# Reading a minibinder's interface with an aminoglycoside acetyltransferase

The surface in question runs along helices rich in lysine and arginine, across the edge of a strand and into loops dotted with hydrophobic side chains. It belongs to an aminoglycoside N(3)-acetyltransferase from Vibrionaceae, and a 79-residue minibinder is modelled across it. Every verdict on binding, like every structure here, is computed rather than measured.

The target: MRVIIRNVLSSFITSNTKKRLKKVEFNTRKKLNFSLPKINERDFRKIICEDFNVKQGDHVFIHASLSLVNTDMTPEELLDLLLDIVGDNGSISVPCFPPMSSEKYLLRKAPHNYRTAKSGMGSFSECVRKHPNAIRSLHPTKSIASIGLDPSYLLHDDGDYLYPFSKSSPFNKLLQNNIKVLGIGVPMSYLSFVHVGEDLMLQEYPINIYNEESYVKRCVNYEGDTFNVTTKAHNIAIVGKANPYKFVKKYLDKKYWKCKRWYFTPFFYVNGSELTNSIIREAIKGNTVYD

The starting binder: MDDDLTPLEKILAAIFLGIWLFLIIKGGFKPYVDDEPFEDFENFFDELTNDPEDHYSYYYRTDYGLTPEQVEKKFDEED

Structure prediction before any mutation:
Amino acid sequence: MRVIIRNVLSSFITSNTKKRLKKVEFNTRKKLNFSLPKINERDFRKIICEDFNVKQGDHVFIHASLSLVNTDMTPEELLDLLLDIVGDNGSISVPCFPPMSSEKYLLRKAPHNYRTAKSGMGSFSECVRKHPNAIRSLHPTKSIASIGLDPSYLLHDDGDYLYPFSKSSPFNKLLQNNIKVLGIGVPMSYLSFVHVGEDLMLQEYPINIYNEESYVKRCVNYEGDTFNVTTKAHNIAIVGKANPYKFVKKYLDKKYWKCKRWYFTPFFYVNGSELTNSIIREAIKGNTVYD
Amino acid sequence: MDDDLTPLEKILAAIFLGIWLFLIIKGGFKPYVDDEPFEDFENFFDELTNDPEDHYSYYYRTDYGLTPEQVEKKFDEED
């Protein structure tokens, strides 16, 4: 019923109309949210520590957008809070993907510069990337920035960049460290960590989520040396339809995920290893985040 | 409401905002609740309005209020 209704309605709505409806919904929700009490540092700490059970020594991967969060906290203050919670033996990691499809980014003439390429994943992500203690991983379209991880996890270069979330990627190192995935002001529909299980399966994944072509990107490393990386790019017609929330709600045991909200501000938690295990297990049966 | 909206678009936006208000009232105006009813509703809205071309611009769009075209231009100017 829901899929049939959605498909019928969506077929009569132009791309421009979808953009306008999204803009109206977003702006109105933000205005209503700003009329409600602010979330402060103590509220953030309670959500992260008590509801999501983040502790000293934990490794955390964060999707954050502060524009929907009615707070006086800056990205820097949120980062300081998170670093205090996980402590010296934990880590904070963020995605640093470009703000466009991998194909568009890879076709741009400008090289990918490991030191200077900006994050397209929001002001919090850029805050982490710029932090003096942060290290950024090497993939031109699917890098992360991290504070607290062993630099060798992020700077390992075996020359194999073809699948961005492959076994040799820093994402697999996060799995080995029992990664907790958080959303702060971001709905679970934008959970990019789902791609880890897809790339771990390689050709055994039941659908082709990449463009047929491989792309060569000129890169400049931390030492200033120019070199080429060959990698695949997600097919946006397929990957842009991902529905991680629907997948997680249907297939992941409830103890491994939570969705909470502060008035209109979404928060989520997902166990990264159990998410990845569920994606692999369900893919063997032909079930994907794209269904 | 945006004045550029068609009558159907205005009706849909009003329905979605009314459902949001209903959910807030059902939650008793509490600041921190389970998000599953809200996420179920938002997830349907996101599927209805999904545009794969916008997928990767989400954070610039939300943090800076930019369209996908404006995001690419802004990113180019900062390189």

Each round makes two swaps in the baseline, the best binder so far.

## The first two helices

Round 1 pairs E9L with E39F, and predicted recognition of the target is poorer. In helix 1, E9 has a hydrogen bond to target T17 and a salt bridge to R20; leucine can make neither and rests on target F12. In helix 2, position 39 leaves target Y245 for R2. Either swap could be responsible.

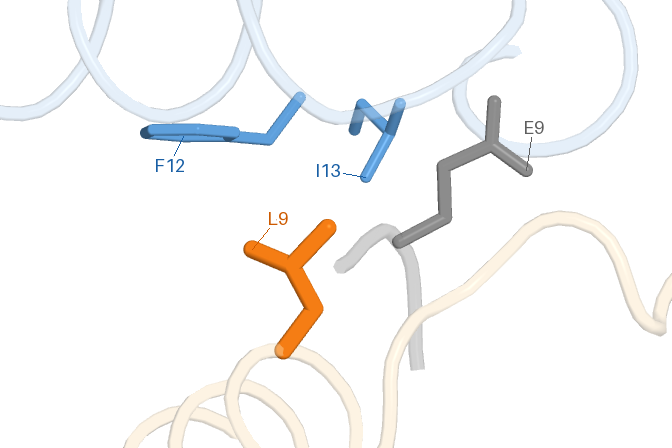
E9L near target F12 and I13, with the old binder laid onto the new pose (old side chain gray, new orange, target residues blue). Only one of the repeated predictions is pictured each time, with dashes for its possible hydrogen bonds; a bond that most other predictions lack is treated as absent in the text.

In round 2, the E9R and D54Y variant is predicted to bind less strongly than the baseline. Arginine also gives up target T17 and R20, only grazing S11 and F12. Position 54 moves from target K19 to K22, and the binder shifts. Both rounds suggest that the acid at position 9 is useful, though neither isolates it.

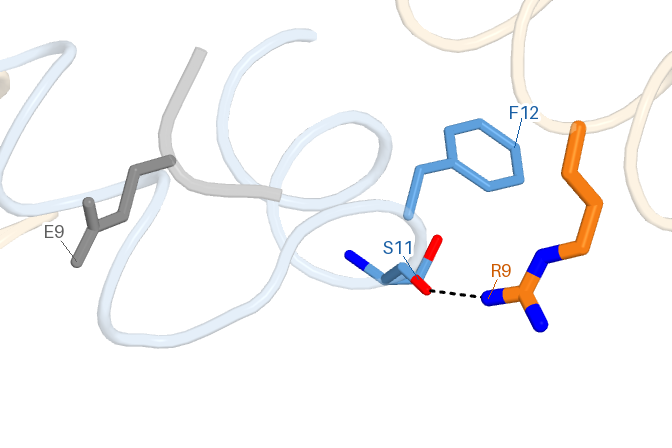
E9R near target S11 and F12, with the old binder laid onto the new pose.

Round 3 brings F45M and E47R, and the modelled hold is neither tighter nor looser. Methionine loses the ring's packing against target L21, K22 and E25. Position 47 gives up salt bridges to target R2 and R6 but hydrogen-bonds to the backbone of A242. The contacts do not explain why these losses cost so little. The starting design remains the baseline.

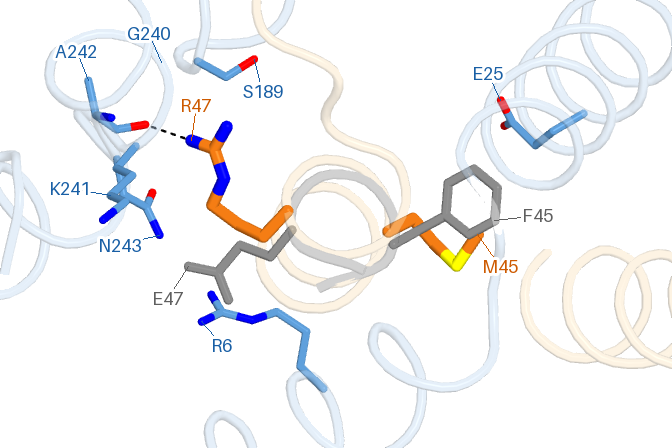
E47R and F45M with target residues including R6, E25, A242 and N243.

## Helix 3 and its junction with helix 2

With D4L and T62E in round 4, the binder is expected to bind more strongly. Position 4, which only brushed target R20, now hydrogen-bonds to it through the binder's backbone. In helix 3, position 62 stays against target F26 but loses hydrogen bonds to S65 and S67. The source of the gain is unclear, and both swaps enter the baseline.

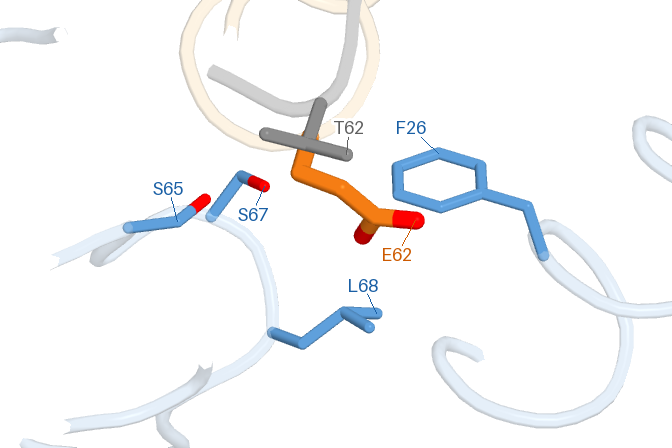
T62E with target F26, S65, S67 and L68.

In round 5's Y58Q and Y59L variant, predicted recognition is better. Glutamine trades packing on target Y190 for a hydrogen bond to K22. Leucine stays against target V186 and Y190, dropping M121 and a hydrogen bond to Y190's backbone. This patch seems not to need two bulky rings. Both swaps carry forward.

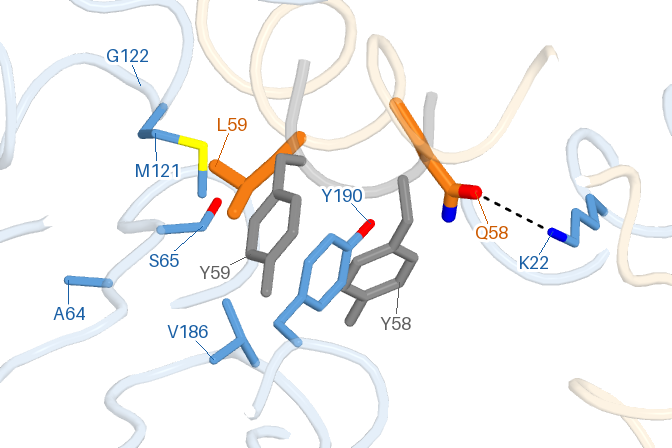
Y59L and Y58Q with target residues including K22, M121, V186 and Y190.

Round 6 tests E47P with D51P, and the variant is predicted to bind far less strongly than the baseline. E47's salt bridges to target R2, R6 and K246 vanish, as do its hydrogen bond to target N243 and D51's to target S15. Proline has no charge to offer this basic patch and, lacking a backbone NH, may also disturb helix 2.

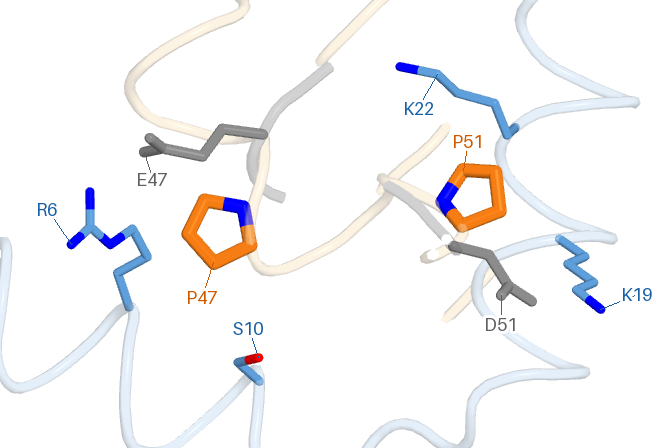
E47P and D51P near target R6, S10, K19 and K22, with the old binder laid onto the new pose.

Round 7's swaps are F44D and Y56S, and the computed hold is far looser. F44 lies against target R2 and R6, whereas aspartate ends up near the like charge of target E25. Serine at 56 keeps target M100 but loses S101, and the binder settles differently. Lost aromatic packing and new repulsion probably contribute.

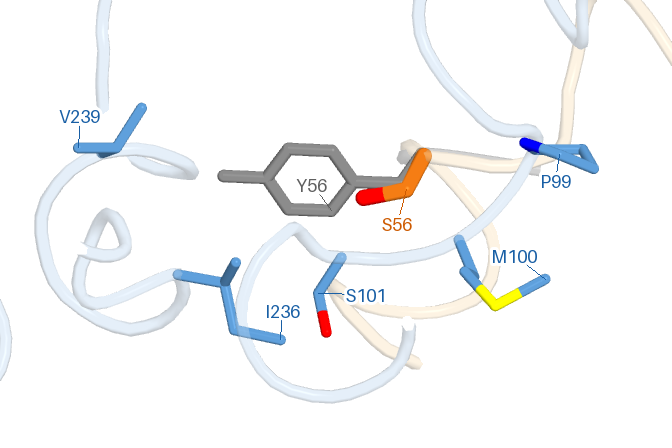
Y56S with target P99, M100, S101, I236 and V239.

## Around helix 2 and the strand-pairing loop

Given V33A and N43D in round 8, the binder is expected to bind about as strongly. Alanine preserves both backbone pairing and packing with target R261. Aspartate turns a hydrogen bond to target R2 into a salt bridge and keeps N243 and Y245. The main contacts survive, and the baseline stays as it is.

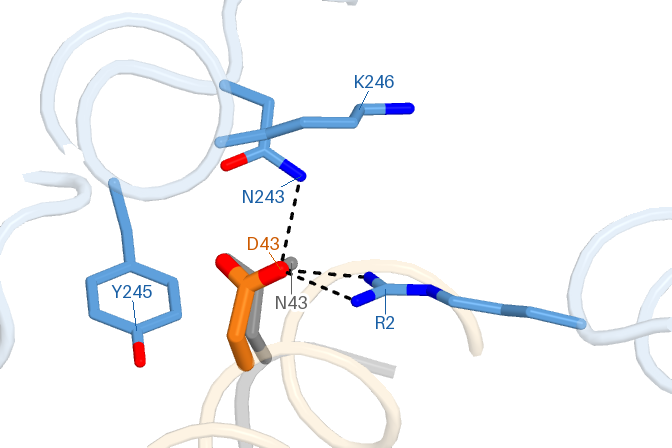
N43D with target R2, N243, Y245 and K246.

Round 9 combines N43D with T49G, and predicted recognition is poorer. Glycine loses threonine's packing on target L21 and K22, making only a backbone hydrogen bond to K22. This time the aspartate scarcely reaches its partners. Since round 8 tolerates N43D, suspicion falls on glycine, which may loosen the helix.

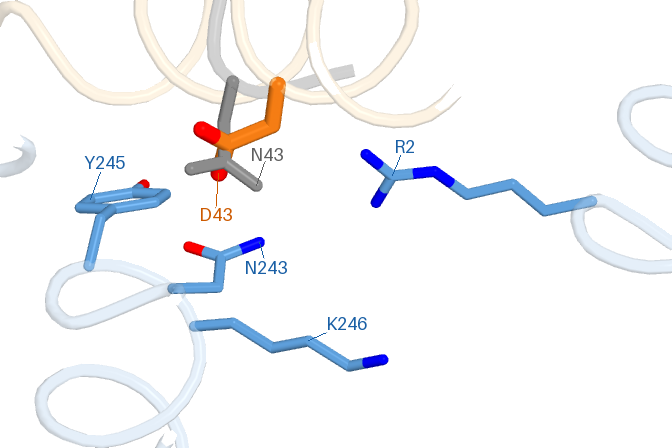
N43D beside target R2, N243, Y245 and K246.

In round 10, the T49V and E72F variant is predicted to bind far less strongly than the baseline. Beforehand, T49 sits against target L21 and K22, and E72 in helix 4 pairs with target R108. Phenylalanine cannot make that salt bridge, but the variant cannot be placed reliably on the target, so its contacts and the cause remain uncertain.

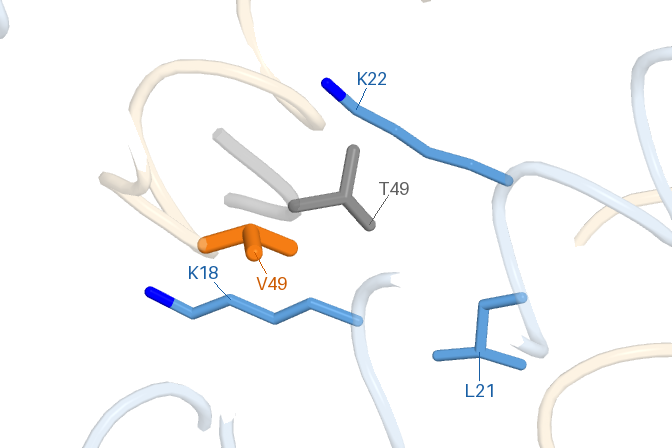
T49V near target K18, L21 and K22, with the variant laid onto the earlier design's pose.

Round 11 introduces G27D and K30F, and the modelled hold is looser. At the end of helix 1, position 27 goes from no stable contact to grazing target R261. In the loop, position 30 only brushes target Y263 either way. Binder E36 loses its packing on target K249, but these contacts explain little.

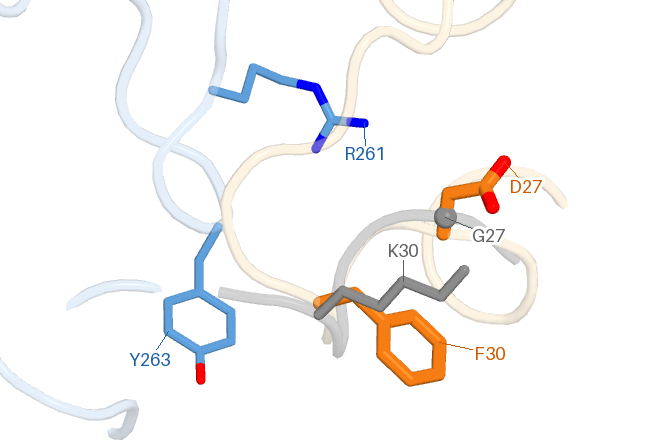
G27D and K30F with target R261 and Y263.

With G27S and E39F in round 12, the binder is expected to bind about as strongly, and neither swap is kept. Serine just reaches target R261, while position 39 exchanges target Y245 and C259 for R2. That E39F is tolerated here hints that E9L is the costlier swap in round 1.

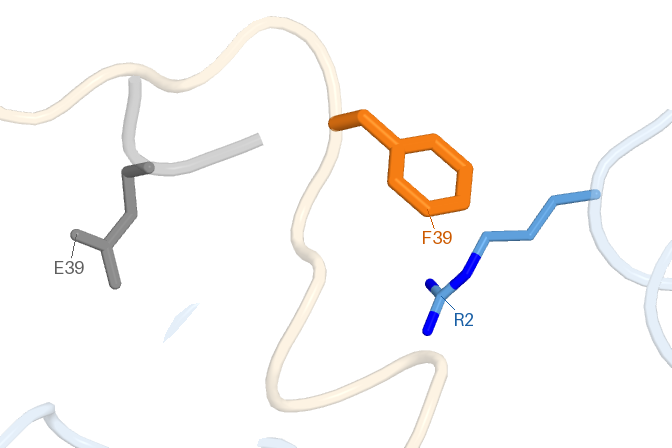
E39F near target R2, with the old binder laid onto the new pose.

## The target loops facing helices 3 and 4

In round 13's Y60H and E72K variant, predicted recognition is poorer. Histidine keeps tyrosine's packing on target P99 and G120. Lysine at 72 loses the salt bridge to target R108 and finds no lasting partner. Charge reversal beside an arginine is a plausible cause, though the smaller ring may also matter.

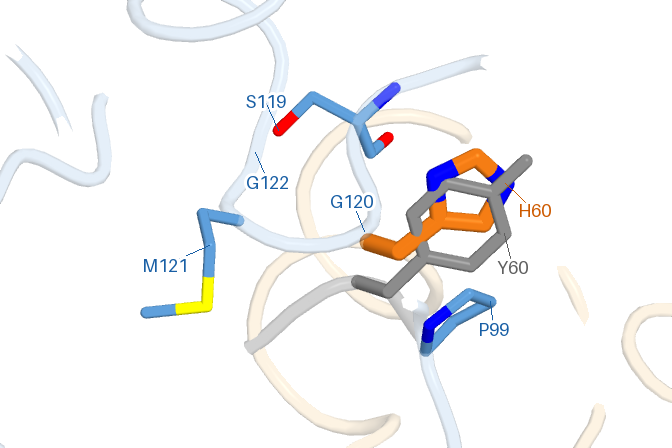
Y60H with target P99, S119, G120, M121 and G122.

Round 14 tests E42M with H55F, and the variant is predicted to bind more strongly than the baseline. In helix 2, E42 forms a salt bridge with target R29 but sits near the target's acidic E25. Methionine gives up both the bridge and the repulsion and packs against E25. Phenylalanine at 55 meets target S189 and Y190 as histidine does, perhaps with better hydrophobic packing. Both swaps join the baseline.

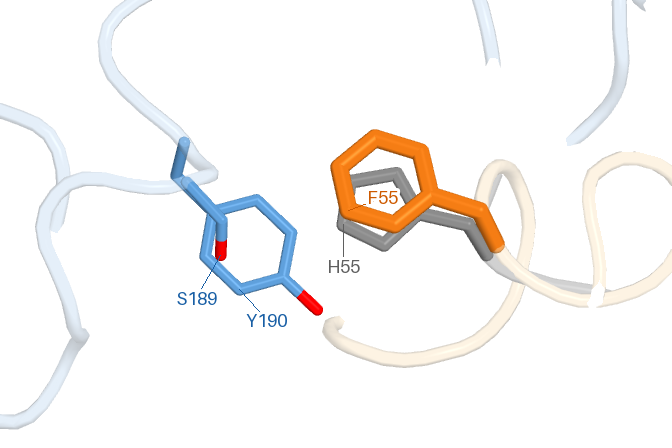
H55F with target S189 and Y190.

Round 15 brings M42Q and F75N, and the computed hold is looser. Glutamine hydrogen-bonds to target E25 in place of packing. In helix 4, F75 nestles among target P98, P99, Y105 and K118, while asparagine merely skims M100 and R108. Vacating that largely hydrophobic patch looks like the greater loss.

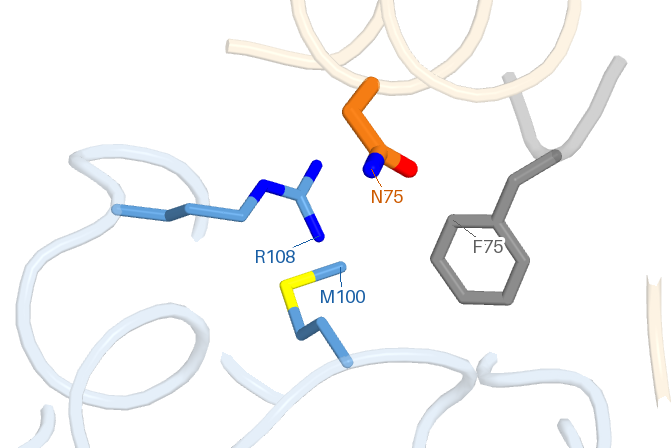
F75N near target M100 and R108, with the old binder laid onto the new pose.

Given V33W and D63N in round 16, the binder is expected to bind less strongly. Tryptophan keeps the backbone pairing with target R261 and adds contacts with Y263. Asparagine stays on target G122 but loses aspartate's hydrogen bonds to S65, S123 and the backbone of L66. That network probably favors a carboxylate, whose oxygens both accept hydrogen bonds.

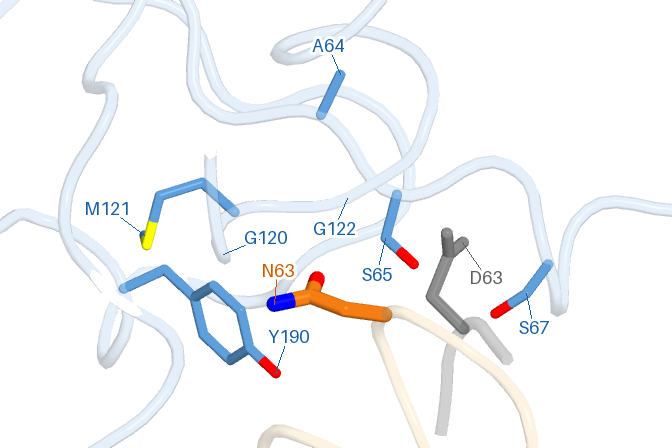
D63N with target residues including S65, S67 and G122.

Round 17 pairs Y56I with D76E, and predicted recognition is poorer. Isoleucine touches the same target residues as tyrosine: M100, S101 and I236. The longer acid at 76 loses its salt bridge to target R108, and so does binder E72. This suggests that reach matters as well as charge, though the missing ring may contribute.

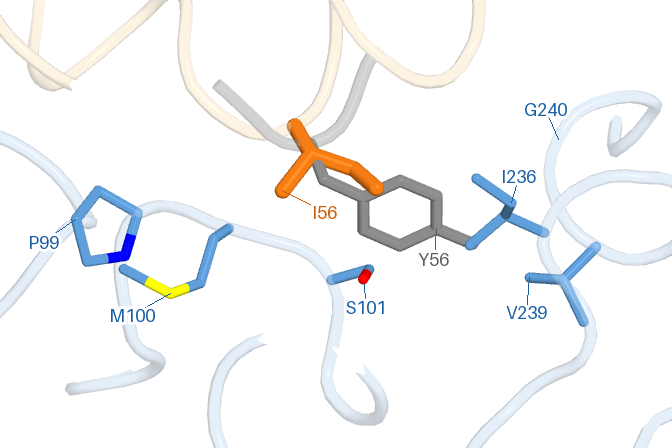
Y56I with target residues including M100, S101 and I236.

## The whole interface

The best design comes from round 14. It carries D4L, E42M, H55F, Y58Q, Y59L and T62E, and is predicted to bind far more strongly than the start, with a confidently modelled interface.

Its sequence: MDDLLTPLEKILAAIFLGIWLFLIIKGGFKPYVDDEPFEDFMNFFDELTNDPEDFYSQLYREDYGLTPEQVEKKFDEED

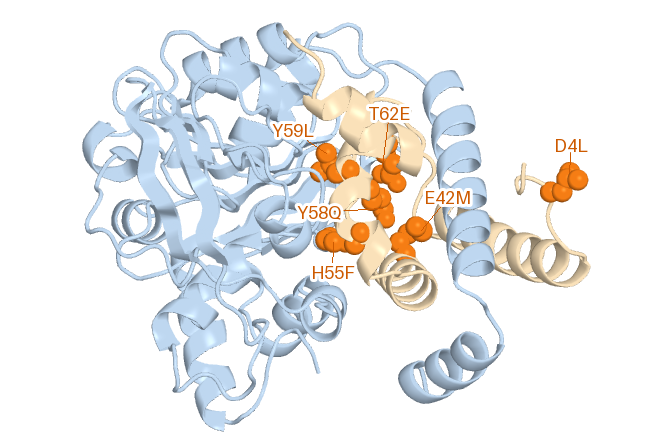
The final complex, with the target pale blue, the binder pale orange and side chains that differ from the start as orange spheres.

Because swaps come in pairs, the lessons for single positions are inferences. The predictions favor well-placed acids facing the target's basic residues: binder E9 at R20, binder E47 at R2, R6 and K246, and binder E72 and D76 at R108. Position 47 is less strict, tolerating arginine alongside F45M. Aspartate at 63 appears suited to the hydrogen-bond donors around target S65 and S123.

They also favor aromatic rings at binder positions 44, 55, 56, 60 and 75, an uncharged methionine at 42 beside target E25, and glutamine with leucine at 58 and 59. Leucine at 4 and glutamate at 62 help as a pair. Position 33 pairs with the target's strand through its backbone and seems to need little side chain. The predictions argue against proline or glycine late in helix 2, lysine facing target R108, an acid near target E25, and small polar residues where rings now pack at 44, 56 and 75.